User: My target is an SDR family NAD(P)-dependent oxidoreductase from Bacteroidota, and my binder is a 64-residue minibinder.

Target: MRNILEGAGYEMEVNYLGVLRLNNLFLDMLKSRNEAAIINTTSILSQAPSLIEATYSSSKTALAFYTISLREHLRIIGSKVKVFELIPPLVATEMTSDRNDKKISTEEMVKGLIKGLSKNQYTIRVGDAKIFNLVNRILPKIAFNIINPKKNHHLLKN

Starting design: MTKEEREARRKEFIKNYAKTKSPEQVAFVKKLHDGLEAELEKVPDADAVNPKQKPGFPFYITFN

Modelled complex:
């Protein structure tokens, strides 16, 4: 119980507050330009939680929600800064935060970013994240089972 | 924004990003920034970039 709170605190500090601090630290500089972008990387876990990574999933949900708020706030005050949410493919959700970069193709991510930026697609879904979003909208129980397959249930008995 | 200014601002961003991230995460984020910058620089028009977002604008990618 204490270990889960300590881990959850760290995840919120890094995945949520850390990103907020970075966005806020550079926001004035970005607002001073005719063109600028903030790209926050979230996760499909913001939409369907991983039970073995429940607090990590929550931290990504918090960031996703903040990203929506930031986008609308800047739009309302007339800022030219564009705010994008980048959602990596499903394989990226199998990693701790310190290993996400080993399983994700930067080339695939860059391709998605170019397309999203050029078309003002403020939610950029890379690879199978697009298909996962569709499944989650239509058949949310199936999407949940994709994230939480029976083979993982033994990990919940800690 | 000049190329030199963008590089300086990106260096400052990465320095702050690295305060809470592992060396592997920092390397990945650098690769994303470098890759996107490179593709934006070599795609001349309507192929990859919003017409209102021209090469040479500041952007930051956060990744955890």
């Amino acid at each position: 119980m204490r270990n889960i709170l300590e881990g959850a605190g760290y995840e919120m500090e890094v995945n949520y507050l850390g990103v907020l601090r970075l966005n806020n630290l550079f926001l004035d500089m970005l607002k001073s330009r005719n063109e600028a972008a903030i790209i926050n990387t979230t996760s499909i876990l913001s939409q369907a939680p991983s039970l073995i990574e429940a607090t990590y999933s929550s931290s990504k949900t918090a960031l996703a929600f903040y990203t929506i708020s930031l986008r609308e706030h800047l739009r309302i005050i007339g800022s030219k800064v564009k705010v994008f949410e980048l959602i990596p493919p499903l394989v990226a959700t199998e990693m701790t935060s310190d290993r996400n970069d080993k399983k994700i193709s930067t080339e695939e991510m860059v391709k998605g970013l170019i397309k999203g930026l050029s078309k003002n697609q403020y939610t950029i879904r890379v690879g199978d994240a697009k298909i996962f979003n569709l499944v989650n909208r239509i058949l949310p129980k199936i999407a949940f089972n994709i994230i939480n397959p029976k083979k993982n249930h033994h990990l919940l008995k800690n | 924004m000049t190329k030199e200014e963008r590089e300086a601002r990106r260096k400052e961003f990465i320095k702050n990003y690295a305060k809470t991230k592992s060396p592997e995460q920092v390397a990945f984020v650098k690769k994303l920034h470098d890759g996107l910058e490179a593709e934006l620089e070599k795609v001349p028009d309507a192929d990859a970039v919003n017409p209102k977002q021209k090469p040479g604008f500041p952007f930051y990618i956060t990744f955890n």

What is the site like?

Expert: The target offers a strand, Ala36 to Thr41, which pairs with a binder strand. On either side lie largely hydrophobic helical surfaces, one around Phe26, Met29 and Leu30, the other running from Thr106 to Leu117. All structures and outcomes here are computed, and none is measured.

User: Binder Phe13, in the first helix, touches target Leu22 and Phe26. Binder Tyr60, in the strand, touches target Phe26, Met29 and Leu30. Does F13L+Y60N strengthen the hold on the target?

Expert: No, predicted binding gets weaker, so the start remains the working design. The candidate has no reliable placement on the target. Both edits remove aromatic rings beside target Phe26, probably leaving that patch poorly covered, though their effects cannot be separated.

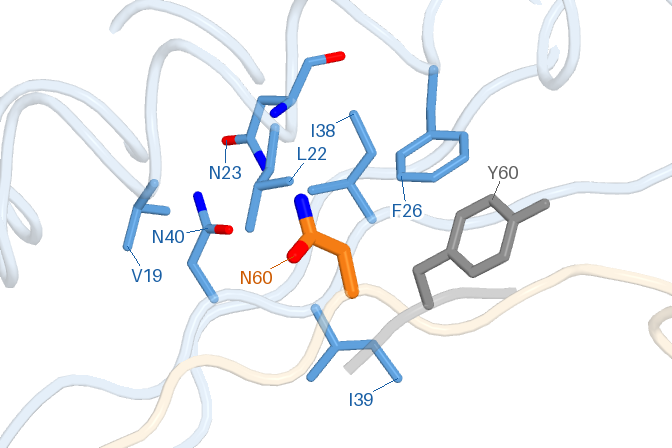
Y60N near target Leu22, Asn23 and Phe26, with the old side chain gray, the new one orange and target residues blue. In every panel, a dashed line is a polar contact in that particular model; the description keeps to bonds found in a majority of the models.

User: Binder Pro58, just before the strand, rests against target Met29, Leu30 and Arg33. Does P58R gain or lose affinity?

Expert: Neither; predicted affinity is conserved, and the edit is not kept. The binder shifts, retaining its backbone hydrogen bond to target Ala37 and adding one to Glu35. That may offset the lost contact with target Met29 and Leu30 and the like charge beside Arg33.

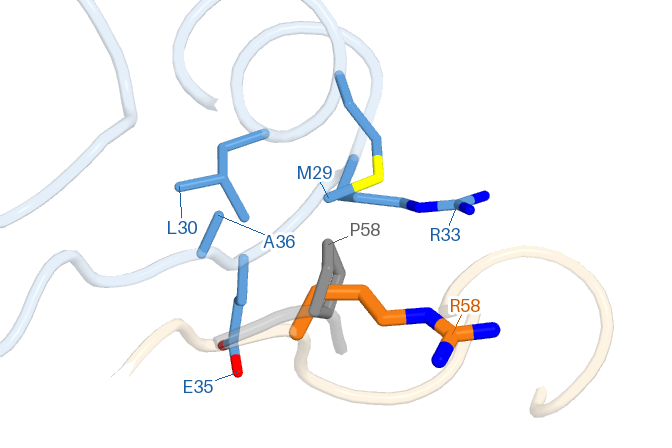
P58R beside target Met29, Leu30, Arg33 and Glu35.

User: Binder Lys54, in a loop, touches target Glu35 and forms a backbone hydrogen bond to it. Would K54L leave binding unaffected?

Expert: No, predicted binding drops sharply, and no dependable complex emerges. A hydrophobic leucine plausibly suits this acidic neighbour less well than a positively charged lysine does.

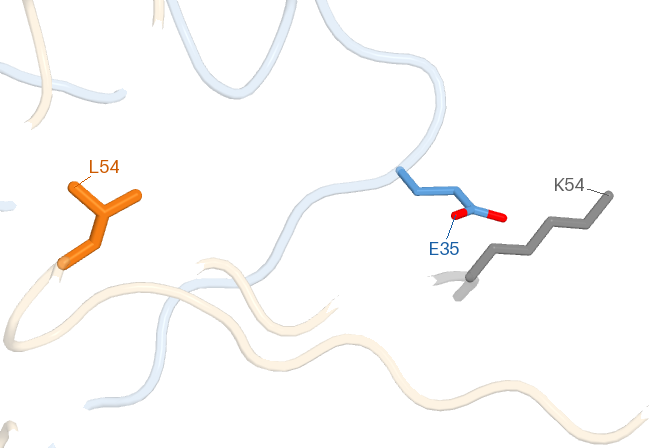
K54L in an overlay beside target Glu35.

User: Binder loop residue Asn50 touches target Ser118, while binder Tyr60 covers the target's Phe26 patch. How does N50V+Y60W bind compared with the working design?

Expert: It is predicted to bind far more weakly, with no settled position. Tryptophan may be too bulky beside the paired strands, but losing the polar asparagine could also matter.

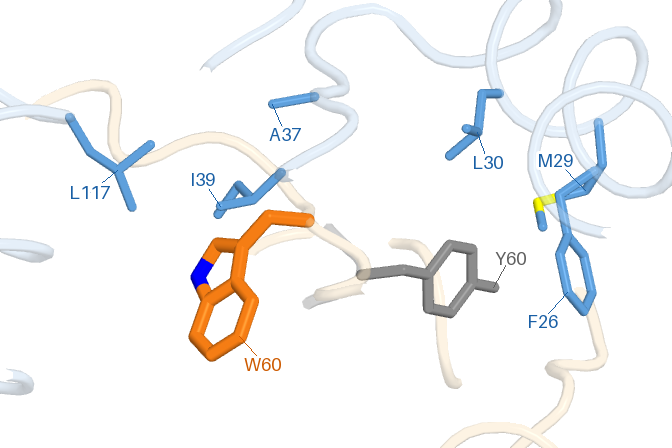
Y60W among target Phe26, Met29, Leu30 and Ile39.

User: Binder Lys31, in the second helix, lies against target Thr106, and binder Pro58 against target Met29 and Leu30. Does K31L+P58A strengthen binding?

Expert: No, modelled binding weakens, and the placement becomes uncertain. Alanine loosens the backbone that proline restrains, but so does the tolerated arginine. Alanine's small size, or the leucine at position 31, may therefore be responsible.

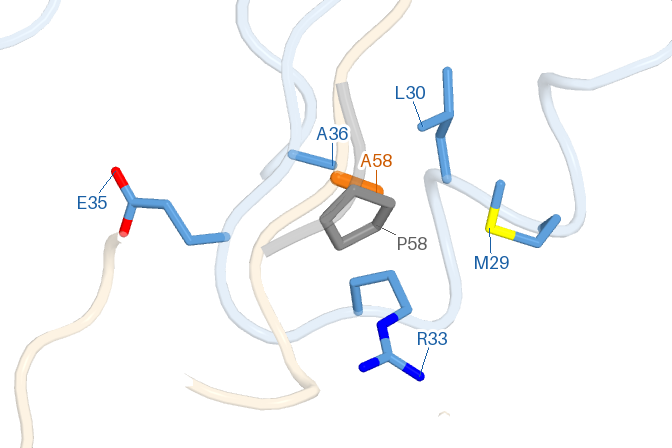
P58A near target Met29, Leu30 and Arg33.

User: Binder Gln25, in the second helix, has no lasting target contact, whereas Tyr60 sits on target Phe26, Met29 and Leu30. Does Q25N+Y60H gain or lose affinity?

Expert: It loses a great deal of predicted affinity, leaving no trustworthy contacts to inspect. Histidine is smaller and more polar than tyrosine and may cover the patch poorly. Asparagine also tends to suit helices less than glutamine does.

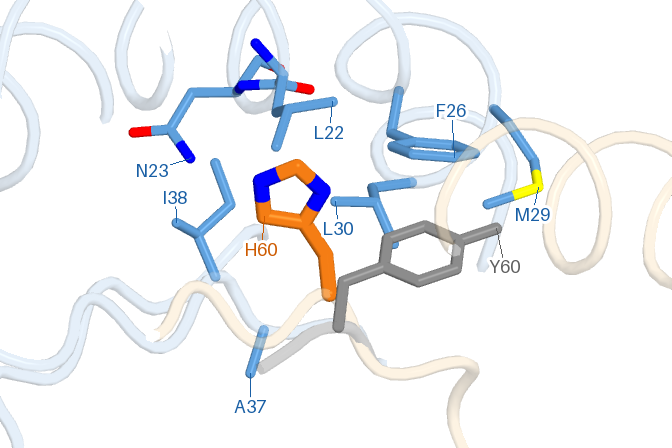
Y60H beside target Asn23, Phe26, Met29 and Leu30.

User: Binder Phe28, in the second helix, meets target Ile104 and Thr106, and binder Asn50 meets target Ser118. Is F28L+N50Q a favourable change?

Expert: No, it is predicted to be strongly unfavourable, with no well-defined bound arrangement. Leucine may fail to fill the ring's space, although the longer glutamine could also disturb the binder's loop.

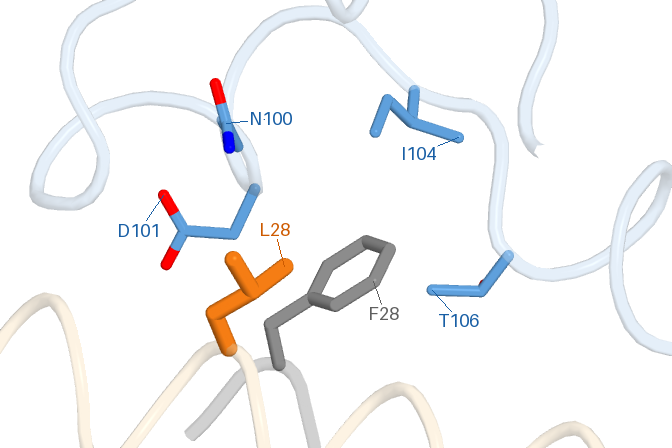
F28L in an overlay with target Asp101, Ile104 and Thr106.

User: Binder Asn16, in the first helix, touches target Leu25, and binder Lys21, in the following loop, touches target Val14. Would N16H+K21Q leave binding unaffected?

Expert: Yes, predicted binding is essentially unaffected, and the working design stays. Binder His16 still meets target Leu25, and binder Gln21 hydrogen-bonds to the backbone of target Val14. The binder shifts and gives up contacts with target Ala36, Val110 and Leu117, perhaps cancelling any gain.

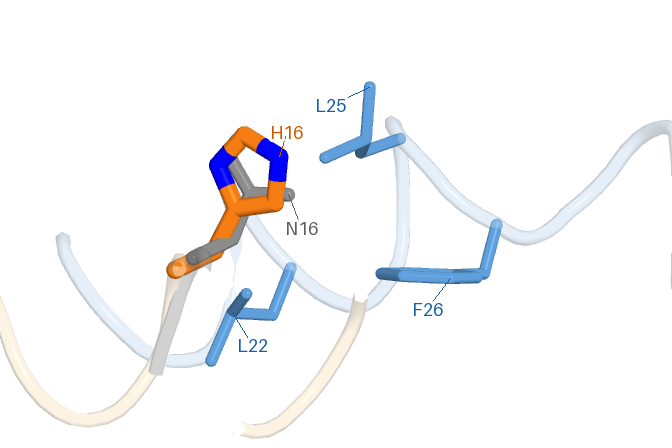
N16H near target Leu22, Leu25 and Phe26.

User: Besides covering the hydrophobic patch, binder Tyr60 pairs through its backbone with target Ala37 and Ile39. How does Y60V alone compare?

Expert: It is expected to bind more weakly, and it cannot be placed with confidence. Valine generally suits strands, so this single edit suggests that the tyrosine side chain itself matters, probably by reaching the neighbouring target helix.

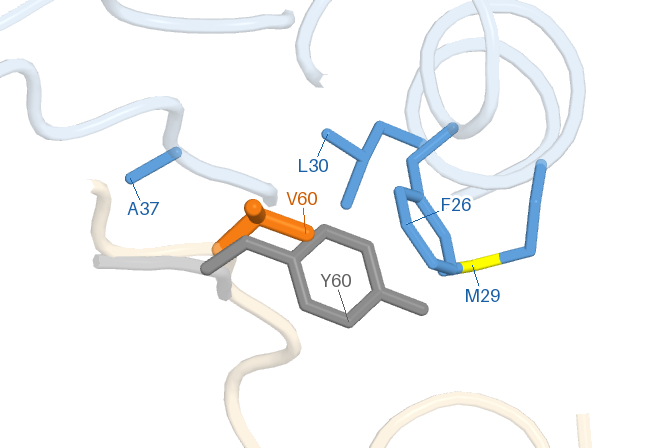
Y60V beside target Phe26, Met29, Leu30 and Ala37.

User: Binder loop residue Gln53 grazes target Glu35, Lys82 and Leu117. Binder Phe63, just past the strand, rests on target Thr41. Does Q53Y+F63Q tighten the hold?

Expert: No, computed binding gets much weaker, and no clear docking remains. Losing the ring at the strand's end may remove useful packing, but the bulky new tyrosine could share the blame.

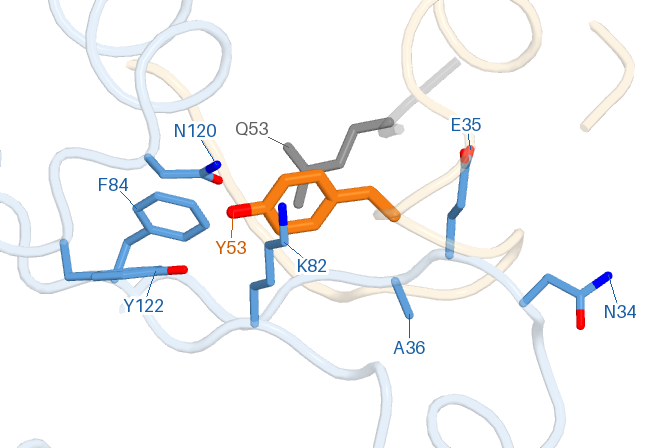
Q53Y in an overlay near target Glu35, Lys82 and Phe84.

User: Binder Glu39, in the second helix, touches target Val110 and Ile114, and binder Pro58 touches target Met29, Leu30 and Arg33. How does E39Q+P58S compare with the working design?

Expert: It is predicted to bind more weakly, and where it sits is uncertain. Small, polar serine may cover target Met29 and Leu30 poorly, though removing the charge at binder position 39 could also contribute.

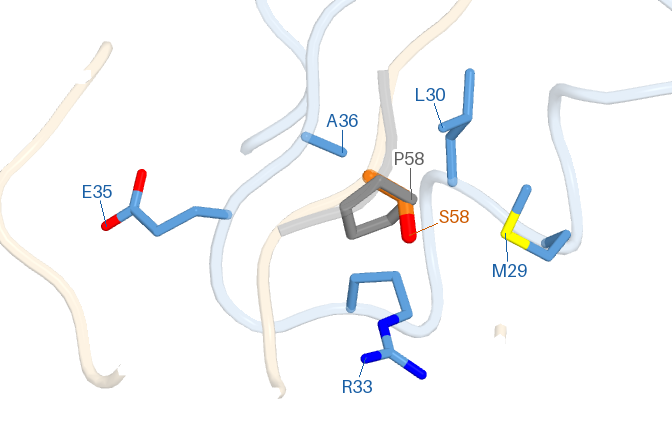
P58S near target Met29, Leu30 and Arg33.

User: Return to binder Gln53, which lightly touches target Glu35, Lys82 and Leu117. Does Q53E gain or lose affinity?

Expert: It gains predicted affinity and becomes the working design. Binder Glu53 makes no persistent target contact here, and a hydrogen bond from binder Asn64 to target Lys60 is lost. The contacts do not explain the gain.

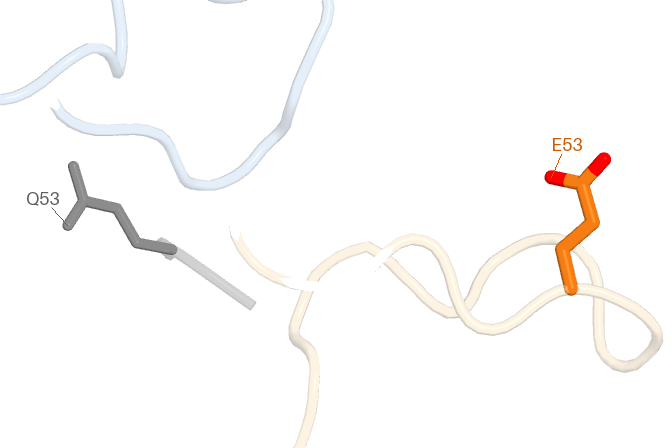
Q53E in an overlay, with no target residue close enough to draw.

User: Neither binder Lys15, in the first helix, nor Val43, in a loop, steadily touches the target. Is K15A+V43I favourable?

Expert: Yes, the prediction is favourable, and both edits join Q53E in the working design. Binder Ala15 has no steady contact either, while Ile43 just brushes target Ile114 and Ser118. The extra hydrophobic reach may help, as may alanine's preference for helices, but neither edit is tested alone.

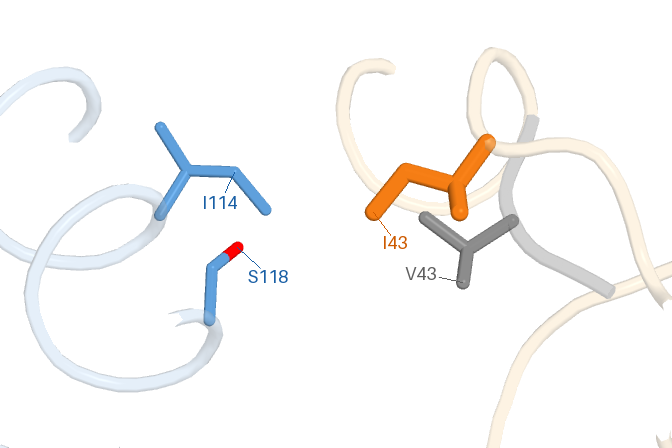
V43I beside target Ile114 and Ser118.

User: In the binder's long loop, Pro44 has no regular target contact, and Phe57 lies against target Glu35 and Ala36. Would P44F+F57I leave binding unaffected?

Expert: No, predicted binding falls steeply, and the binder's position is unresolved. Isoleucine may not replace the flat ring leading into the strand, and removing proline may loosen the loop.

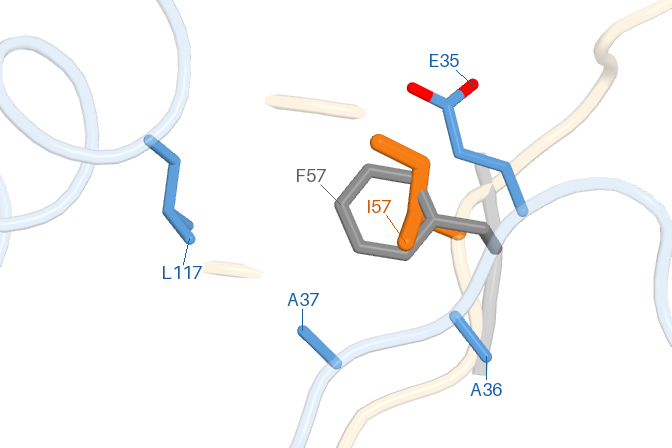
F57I near target Glu35, Ala36 and Leu117.

User: Binder Arg9, in the first helix, touches target Met29, while binder loop residue Ala46 has no stable contact. How does R9F+A46G compare with the working design?

Expert: It is predicted to bind much more tightly, and both edits are carried forward. Binder Phe9 spreads across target Phe26, Met29 and Leu30, while Gly46 has no steady partner. Elsewhere, binder Phe28 gains contact with target Asp101, and binder Phe63 with target Pro88. An aromatic ring likely suits the hydrophobic patch better than charged arginine, though glycine could contribute by letting the loop adjust.

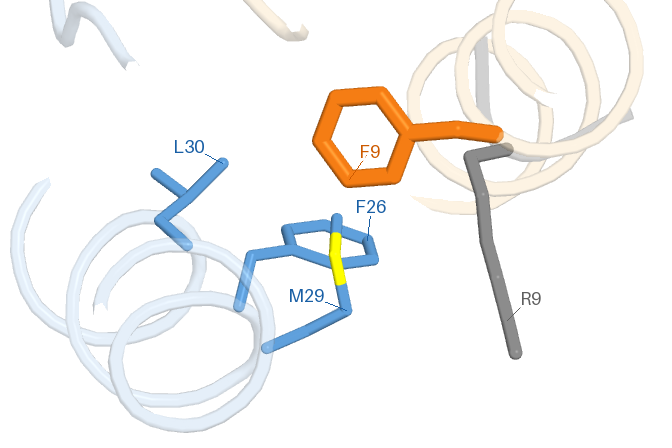
R9F beside target Phe26, Met29 and Leu30.

User: Binder Phe28 now touches target Asp101, Ile104 and Thr106. The binder's terminal Asn64 touches target Asn15 and hydrogen-bonds with Val14 and Lys60. Does F28K+N64K strengthen binding?

Expert: No, modelled binding gets far weaker. The binder docks differently, with its Lys28 near the like-charged target Arg33 and its Lys64 in a salt bridge with target Glu35. That bridge apparently cannot make up for the original packing and hydrogen bonds.

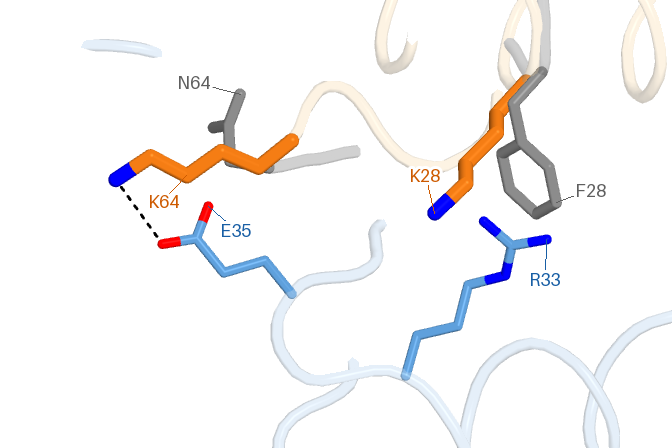
F28K+N64K in an overlay with target Arg33 and Glu35.

User: Binder Leu40, in the second helix, meets target Ile114. Binder Pro58 sits against target Met29, Leu30, Arg33 and Ala36 and pairs with Ala37. Does L40M+P58K gain or lose affinity?

Expert: It loses predicted affinity heavily. Binder Met40 has no lasting contact, and Lys58 only grazes target Glu35, without the backbone pairing. Binder Lys21 picks up target Val14, but binder Phe28, Leu36 and Tyr60 each lose some packing. Since arginine is tolerated at position 58 in the starting design, positive charge alone is an unlikely explanation; disturbing both sides of the site may be the problem.

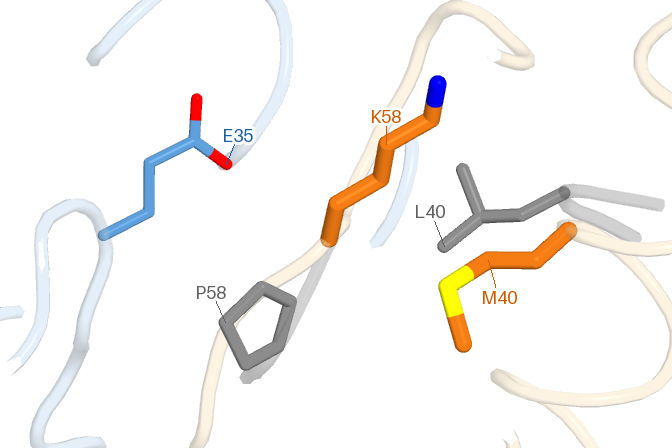
L40M+P58K in an overlay with target Glu35.

User: Which design is best overall?

Expert: The one carrying R9F+K15A+V43I+A46G+Q53E. It is predicted to bind far better than the start, with a confidently modelled interface.

Final design: MTKEEREAFRKEFIANYAKTKSPEQVAFVKKLHDGLEAELEKIPDGDAVNPKEKPGFPFYITFN

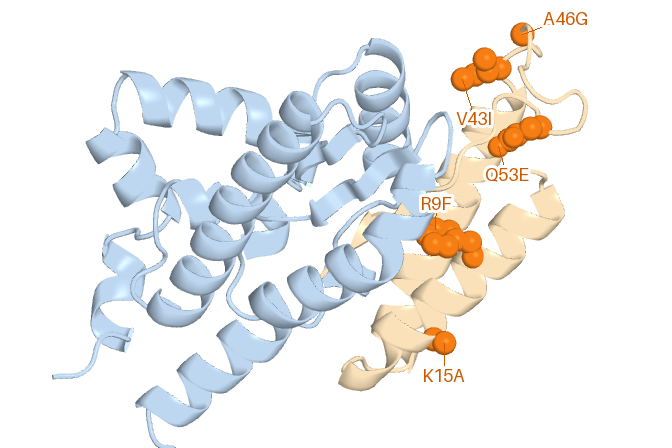
The final complex, with the target pale blue, the binder pale orange and side chains that differ from the start as orange spheres.

User: What does this target want from a binder?

Expert: The predictions favour backbone pairing of binder residues 58 to 62 with target Ala37, Ile39 and Thr41, flanked by hydrophobic packing. Binder position 60 prefers tyrosine, which in the final model touches target Phe26, Leu30 and Ile38 and hydrogen-bonds to Asn23 and the Leu22 backbone. Every candidate replacing it fares worse, though only valine is tested alone.

On one flank, the binder's aromatic Phe9 and Phe13, together with Pro58, cover the target helix around Phe26. On the other, binder Phe28, Leu32, Leu36 and Leu40 cover the surface from target Ile104 to Leu117. The binder's loop favours Lys54 over leucine, and glutamate at position 53, which forms a salt bridge with target Arg33 in the final model.

The predictions argue against shrinking these hydrophobic anchors, making them polar, or removing the rings of binder Phe57 and Phe63, although most of that evidence comes from paired edits.